# Engineering an antibody Fv against an OTU domain-containing protein

The target, an OTU domain-containing protein from Endopterygota: MKREVLKIQGLLVPHHVVPIKGDGSCLFRALSFLIFNSQKQAPLVRRQIVQLVASDWHSFGILSHDANGDNYRSSADYLEEMSQPYCYGGYCELKAAARIYNYRFEVFRSGELYADAGNHGRAVRRLRFTRDLSCGHFDAYVPA

The starting antibody Fv: VH: EVQLVQSGPELKKPGASVKVSCKASGYTFTTYFINWVRQAPGQGLEWMGWIDTITGSPTYADDFKGRFVFSLDTSVSTAYLQISSLKAEDTAVYYCEREDPDDNWGQGTLVTVSS VL: DIQVTQSPSSLSASVGDRVTITCITSTDIDDYLNWYQQKPGKVPKLLISGADDLQPGVPSRFSGSGSGTDFTLTISSLQPEDVATYYCLQYDVDPLTFGQGTKVEIK

The predicted pose of the binder on its target:
Amino acid sequence: MKREVLKIQGLLVPHHVVPIKGDGSCLFRALSFLIFNSQKQAPLVRRQIVQLVASDWHSFGILSHDANGDNYRSSADYLEEMSQPYCYGGYCELKAAARIYNYRFEVFRSGELYADAGNHGRAVRRLRFTRDLSCGHFDAYVPA
Amino acid sequence: EVQLVQSGPELKKPGASVKVSCKASGYTFTTYFINWVRQAPGQGLEWMGWIDTITGSPTYADDFKGRFVFSLDTSVSTAYLQISSLKAEDTAVYYCEREDPDDNWGQGTLVTVSS
Amino acid sequence: DIQVTQSPSSLSASVGDRVTITCITSTDIDDYLNWYQQKPGKVPKLLISGADDLQPGVPSRFSGSGSGTDFTLTISSLQPEDVATYYCLQYDVDPLTFGQGTKVEIK
């Protein structure tokens, strides 16, 4: 299992990388692993997140991003597109996950905190974000 | 322990209404959707839809749009299925099920519709 | 909607026989398929999640395989307590769809 070091509150803390299948569902697979200890609940996780975002559009709509990086124009457009299994999730969906599952999610890029969602003091779950030429990828971290 | 406890069996005449309850315990009710599943006597399982326990927003499978209504009372961690204008073909066992990897089903509620 | 075709609709086998049940989906659902067992008068019980993940407490004679559109539940050595109806469920995309069921009996 690949091992990486994360900078957490000024300390270098080793973690194992849990590889996630690299497709449009990778955020939801990573969250499925971090919440349910299995990548196979990704459709459940996607469904719950997408429904919350669409149902509370005033809170989430400005965080939403389509394939071009623009906000979705409506909750109906968001729901239709983001319900598809190949559609990538991002920060909007991470914020929703933190609210649904009551975790703090911390996203690391190159060993440093890149983004976070959820209240301090909640149980922490950590994601690995990598970027290639076309799109980003999410893996999960577990403490070493 | 997670439990889903449904209301007891119902005997109704055609044209009446019924409301089945599904009371959840042992977890934070708003974490998971509640599915409803129908099984007519001697028949297979049919997914009817779900209800979002945060917002109360239901989603119905096409065959269940109309006379079937999902609702919640989050103050008592309870989901409801209401069926109006009951028909004989609505005779079935109705299950609630928590959408989660841990396989949590209610015990089922038999609704019998006969003249 | 994703069509799920389960076969056979029923089968009869002897104790100790290997039993296979198949589900074929109309579109690629990756590995997002569950297998349930339902004994008469009982609630369905999840046996296998995500095509091949055996649930805790389920006997090891049960196994699942497949991805994409073709999925199989196998009972390696049929036991008397395995008499039940078995269902698959695709959970990739709503509406969720069950297979029609396979009734398994002992000869």

Residues are numbered sequentially along each chain. Antibody residues are labelled heavy-chain or light-chain.

At the centre of the site lay a target helix bearing P43, L44, R47, Q48, Q51 and L52. The heavy chain covered much of this helix and nearby F36, while the light chain faced P43, P85 and a basic patch formed by K21, R29 and K40.

All structures and all effects on binding were computed rather than measured. Each variant was built from, and compared with, the best design so far, called the incumbent.

## CDR-L3 and the target's prolines

The first mutation, light-chain D92L, replaced an aspartate that only grazed target P43 and P85. It was predicted to be a large improvement. The leucine rested against P85, whose nonpolar ring probably suited a hydrocarbon neighbour better than a carboxylate. This variant became the incumbent.

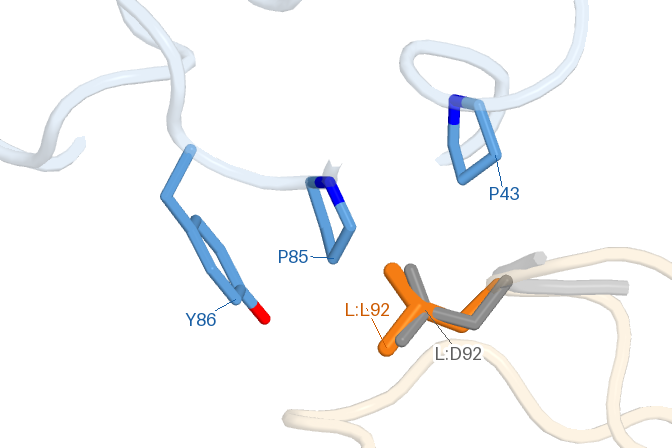
Light-chain D92L beside target P43, P85 and Y86, with the old side chain gray, the new one orange and target residues blue. The close-ups each come from a single predicted structure, whose polar contacts are dashed; the text counts only contacts that most of the models share.

Light-chain L92V and V93F altered two residues that both touched target P85. In predicted binding, the variant was essentially unchanged, and it was not kept. The new valine reached target P43 as well as P85, and the phenylalanine stayed against P85, suggesting that extra contact here offered little.

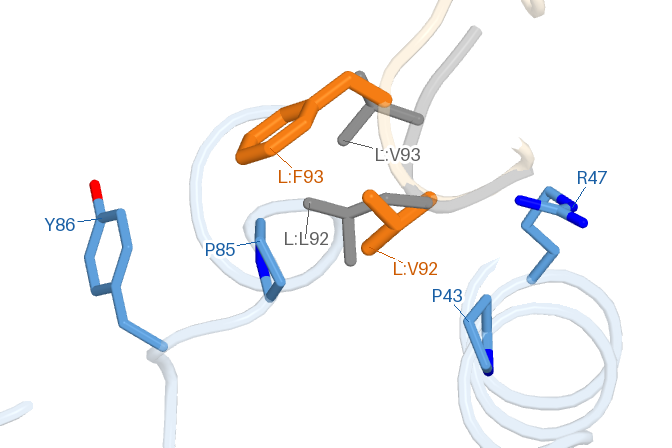
Light-chain L92V and V93F beside target P43, R47, P85 and Y86.

## The basic patch and the central helix

Heavy-chain I54L was paired with light-chain D31E. The isoleucine had touched target L52, and the aspartate target K40. The computed verdict was a gain, and both mutations entered the incumbent. Both contacts persisted, and the glutamate added a salt bridge to target R29. Its extra methylene plausibly supplied the reach, although neither mutation was tested alone.

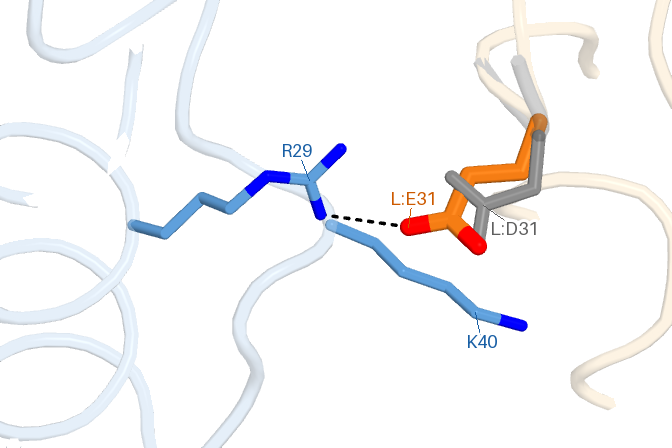
Light-chain D31E with target R29 and K40.

Light-chain D30S and D52P removed two acids. The first had formed salt bridges with target K21 and R29, despite lying near the like charge of D23, and the second with target K40. Together the mutations weakened predicted affinity and were discarded. Serine hydrogen-bonded to K21 and R29, while proline scarcely reached K40, which gained a hydrogen bond to the light-chain A51 backbone. Neutral hydrogen bonds apparently did not repay the lost charge pairs.

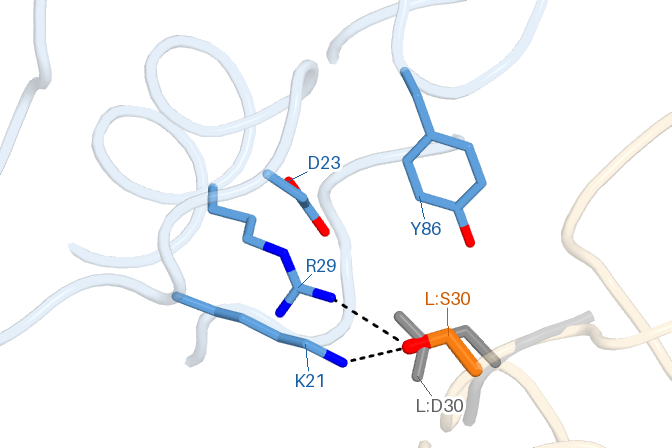
Light-chain D30S among target K21, D23, R29 and Y86.

## The CDR3 loops and CDR-L1

Light-chain L92H replaced a leucine that lay against target P85 and, in this incumbent, also made a backbone hydrogen bond to target R47. The substitution reduced modelled affinity, so leucine stayed. Histidine kept the P85 contact but not the hydrogen bond. Its rigid, polar ring may have been a poorer match for the proline.

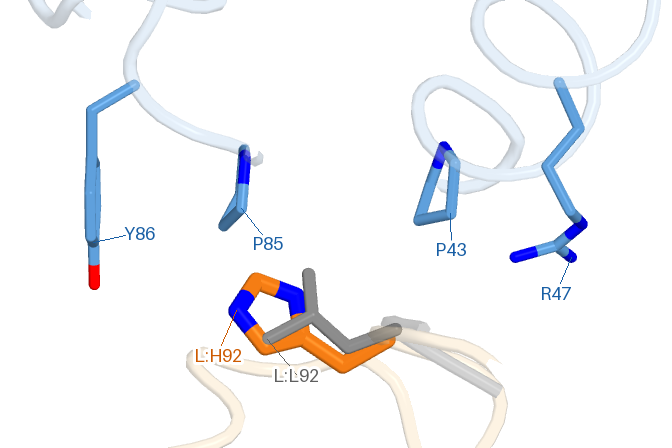
Light-chain L92H near target P43, R47, P85 and Y86.

The next variant combined heavy-chain P101H with light-chain Y32D. The proline had touched target F36 and Q41, while the tyrosine had hydrogen-bonded to target R29 and lain across K40 and P43. The change was predicted to hurt binding and was dropped. Histidine retained only Q41, and aspartate only P43. The salt bridge from light-chain E31 to R29 also disappeared, as did the contact of heavy-chain T31 with target Y101. Lost packing at either mutated site could have been responsible.

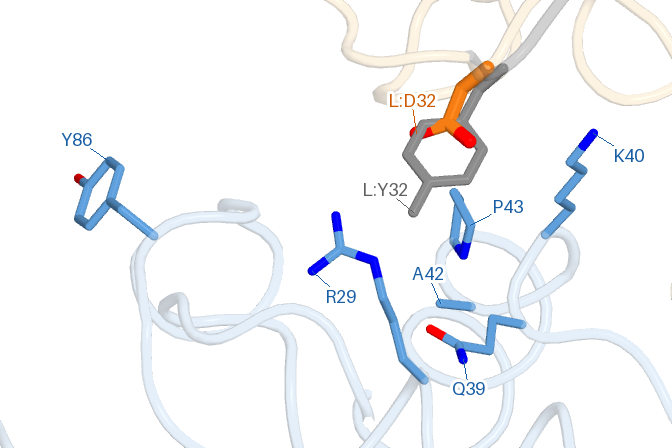
Light-chain Y32D with target R29, K40, P43 and their neighbours.

Light-chain E31Y replaced the glutamate that paired with target R29 and touched K40. The prediction was a large setback, and glutamate was retained. Tyrosine still touched K40 but offered R29 only a hydrogen bond. Farther away, heavy-chain T31 and L54 lost their respective contacts with target Y101 and L52. The missing charge probably mattered, and the bulky ring may also have shifted the whole Fv.

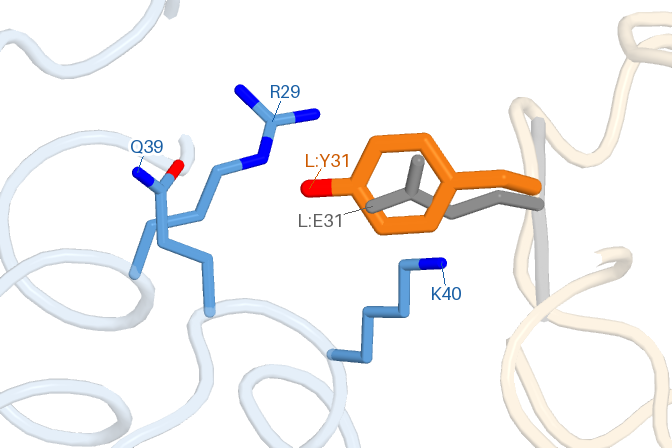
Light-chain E31Y beside target R29, Q39 and K40.

Heavy-chain D100P and P101G moved a proline one place along CDR-H3. The aspartate had only brushed target L44, and the original proline had touched target F36 and Q41. Modelled binding was about the same, and the incumbent stood. The new proline met F36, Q41 and L44, while glycine made almost no contact. This packing may have offset two other losses: heavy-chain E99 no longer paired with target R47, and heavy-chain T31 left target Y101.

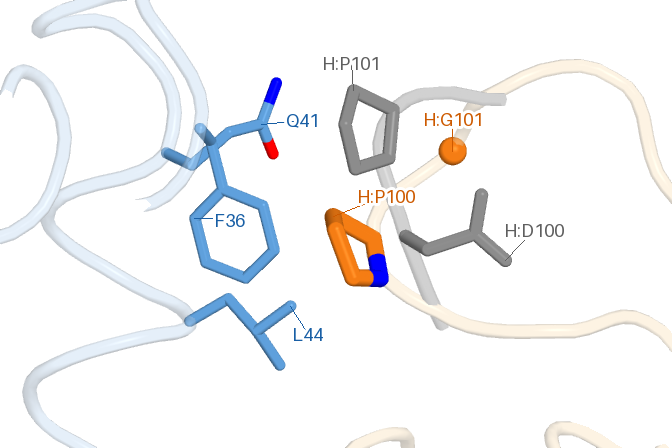
Heavy-chain D100P and P101G with target F36, Q41 and L44.

Heavy-chain L54F and light-chain Y32I replaced the leucine against target L52 and the tyrosine spanning target R29, K40 and P43. The computed verdict was a severe loss, and neither was kept. Phenylalanine held L52 and reached target I100, but isoleucine retained only P43. Light-chain E31 lost its bridge to R29, and light-chain Y91 its contact with P43. As with light-chain Y32D, removing the ring may have unsettled its neighbours, though the heavy-chain mutation could have shared the blame.

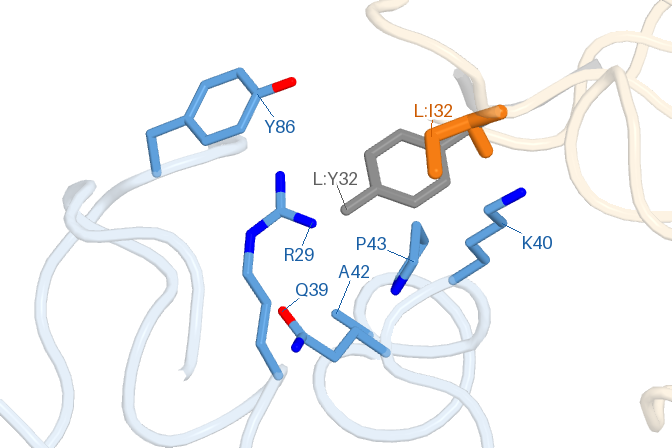
Light-chain Y32I with target R29, K40, P43 and surrounding residues.

## Aromatic and acidic residues across the interface

Heavy-chain F33L came with light-chain D53Y. The phenylalanine had spanned target R47, Q48 and Q51, and the aspartate had formed a salt bridge with target K40. The pair weakened predicted affinity and was set aside. Leucine touched target L44 and Q48, and tyrosine met K40 without a charge pair. Among other rearrangements, light-chain E31 switched its salt bridge from target R29 to K40. Either altered coverage of the helix or the missing acid could have explained the decline.

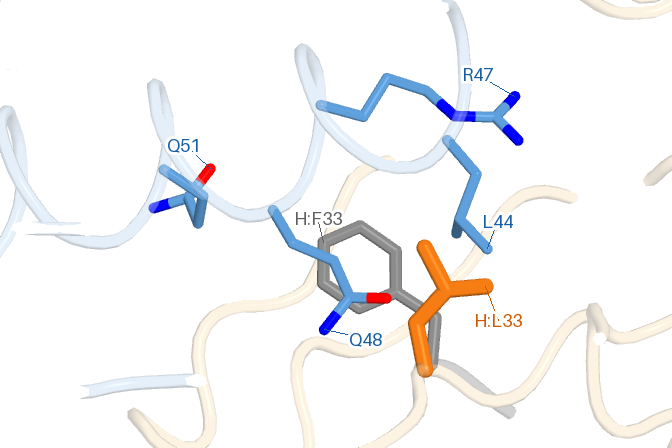
Heavy-chain F33L against target L44, R47, Q48 and Q51.

Light-chain Y32F and L92T changed the tyrosine contacting target R29, K40 and P43 and the leucine contacting target R47 and P85. The substitutions were roughly neutral for modelled affinity and were not adopted. Phenylalanine kept K40 and P43 but lost the hydrogen bond to R29, while threonine only skimmed P43, R47 and P85. Tolerance of threonine suggested that the earlier light-chain D92L gain owed much to removing the aspartate.

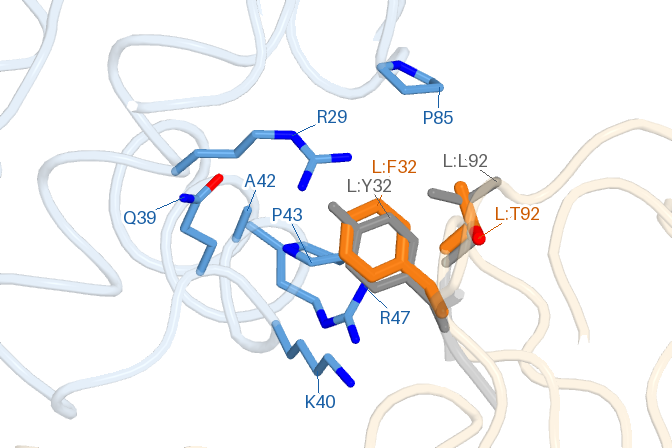
Light-chain Y32F and L92T with target residues including R29, K40, P43, R47 and P85.

Light-chain Y32F alone removed just the hydroxyl that bonded to target R29. The change was predicted to be about neutral for binding, and tyrosine stayed. The ring still covered target K40 and P43. Set beside the aspartate and isoleucine variants, this implied that the ring mattered more than its hydrogen bond.

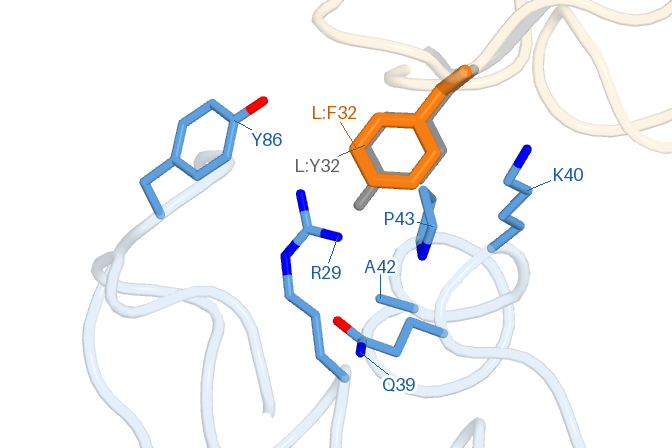
Light-chain Y32F near target R29, Q39, K40, A42, P43 and Y86.

On the other chain, heavy-chain Y32T replaced a tyrosine lying against target F36. It was a likely setback by prediction and was rejected. Threonine lost F36 and only grazed target Q48. Heavy-chain T31 also left target Y101, and light-chain Y91 and L92 lost their backbone hydrogen bonds to target R47. The aromatic pairing may therefore have helped seat both chains.

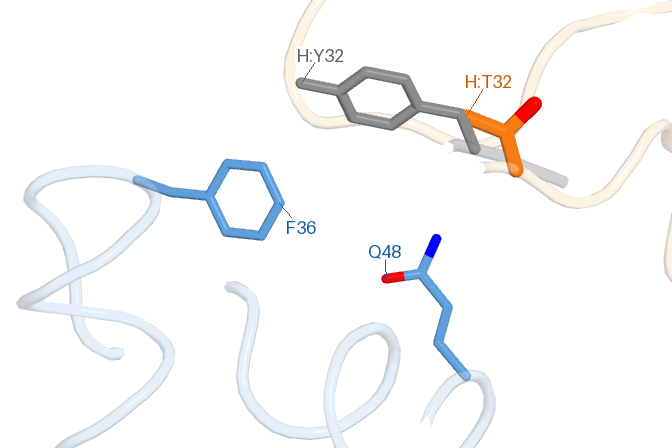
Heavy-chain Y32T with target F36 and Q48.

Light-chain L92I exchanged the leucine contacting target P85 and R47 for its isomer. In computed binding, the variant was essentially unchanged, and leucine remained. Like histidine, isoleucine kept P85 and lost the backbone hydrogen bond to R47, so that bond alone was unlikely to explain the histidine result.

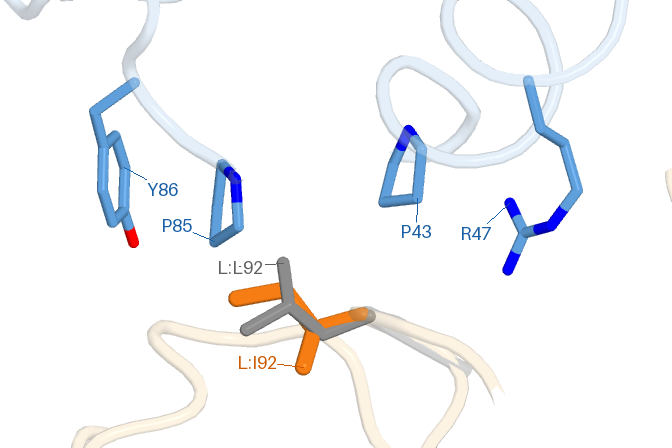
Light-chain L92I beside target P43, R47, P85 and Y86.

Heavy-chain Y32F and D100S altered the tyrosine against target F36 and the aspartate at the fringe of target L44. The computed verdict was a gain, and this variant became the incumbent. Phenylalanine still met F36 and serine still hardly reached L44, so these contacts did not explain the result. Shedding a hydroxyl or a charge near nonpolar residues may have lowered the cost of displacing water, but the two effects were not separated.

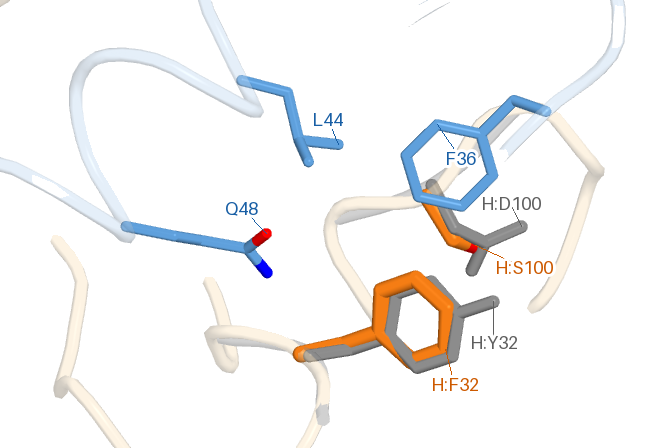
Heavy-chain Y32F and D100S with target F36, L44 and Q48.

Heavy-chain E99W and light-chain D53Y replaced two acids with aromatics. The glutamate had touched target L44 and paired with R47, and the aspartate had paired with target K40. The mutations weakened predicted affinity and were not kept. Tryptophan retained only L44, and tyrosine touched K40 without a salt bridge. Light-chain D94 and E31 formed substitute bridges to R47 and K40, respectively, but heavy-chain T31 and L54 lost contact with target Y101 and L52. The rearranged charge pairs apparently fell short of compensating.

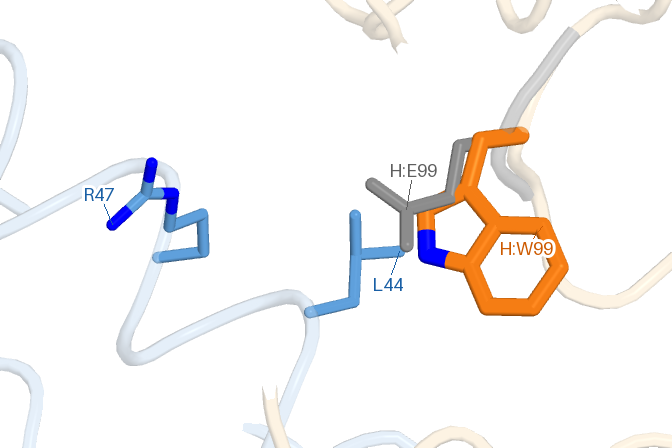
Heavy-chain E99W beside target L44 and R47.

## The whole interface

The best design carried heavy-chain Y32F, I54L and D100S with light-chain D31E and D92L. It was predicted to bind far better than the starting Fv, through a confidently modelled interface.

Its sequence: VH: EVQLVQSGPELKKPGASVKVSCKASGYTFTTFFINWVRQAPGQGLEWMGWIDTLTGSPTYADDFKGRFVFSLDTSVSTAYLQISSLKAEDTAVYYCERESPDDNWGQGTLVTVSS VL: DIQVTQSPSSLSASVGDRVTITCITSTDIDEYLNWYQQKPGKVPKLLISGADDLQPGVPSRFSGSGSGTDFTLTISSLQPEDVATYYCLQYLVDPLTFGQGTKVEIK

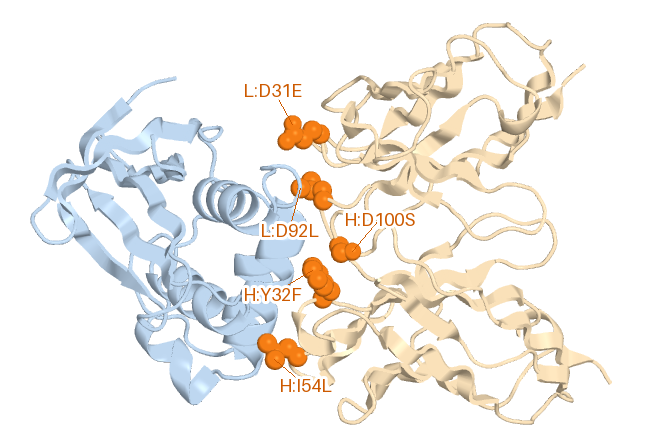
The final complex, with the target pale blue, the antibody pale orange and the mutated side chains as orange spheres.

The predictions favored acids facing the target's basic residues: light-chain D30 and E31 toward K21 and R29, light-chain D52 and D53 toward K40, and heavy-chain E99 toward R47. They also favored aromatic rings at light-chain 32, over target K40 and P43, and at heavy-chain 32 and 33, against target F36 and the central helix. Neither position 32 needed a hydroxyl.

Light-chain 92, beside target P85, was best served by an uncharged, nonaromatic residue such as leucine or isoleucine. The favored design also placed heavy-chain L54 against target L52 and a CDR-H3 proline against target F36 and Q41. Although much of the evidence came from paired mutations, the predictions argued against neutralizing the salt-bridging acids, removing the aromatic rings, or placing aspartate or histidine at light-chain 92.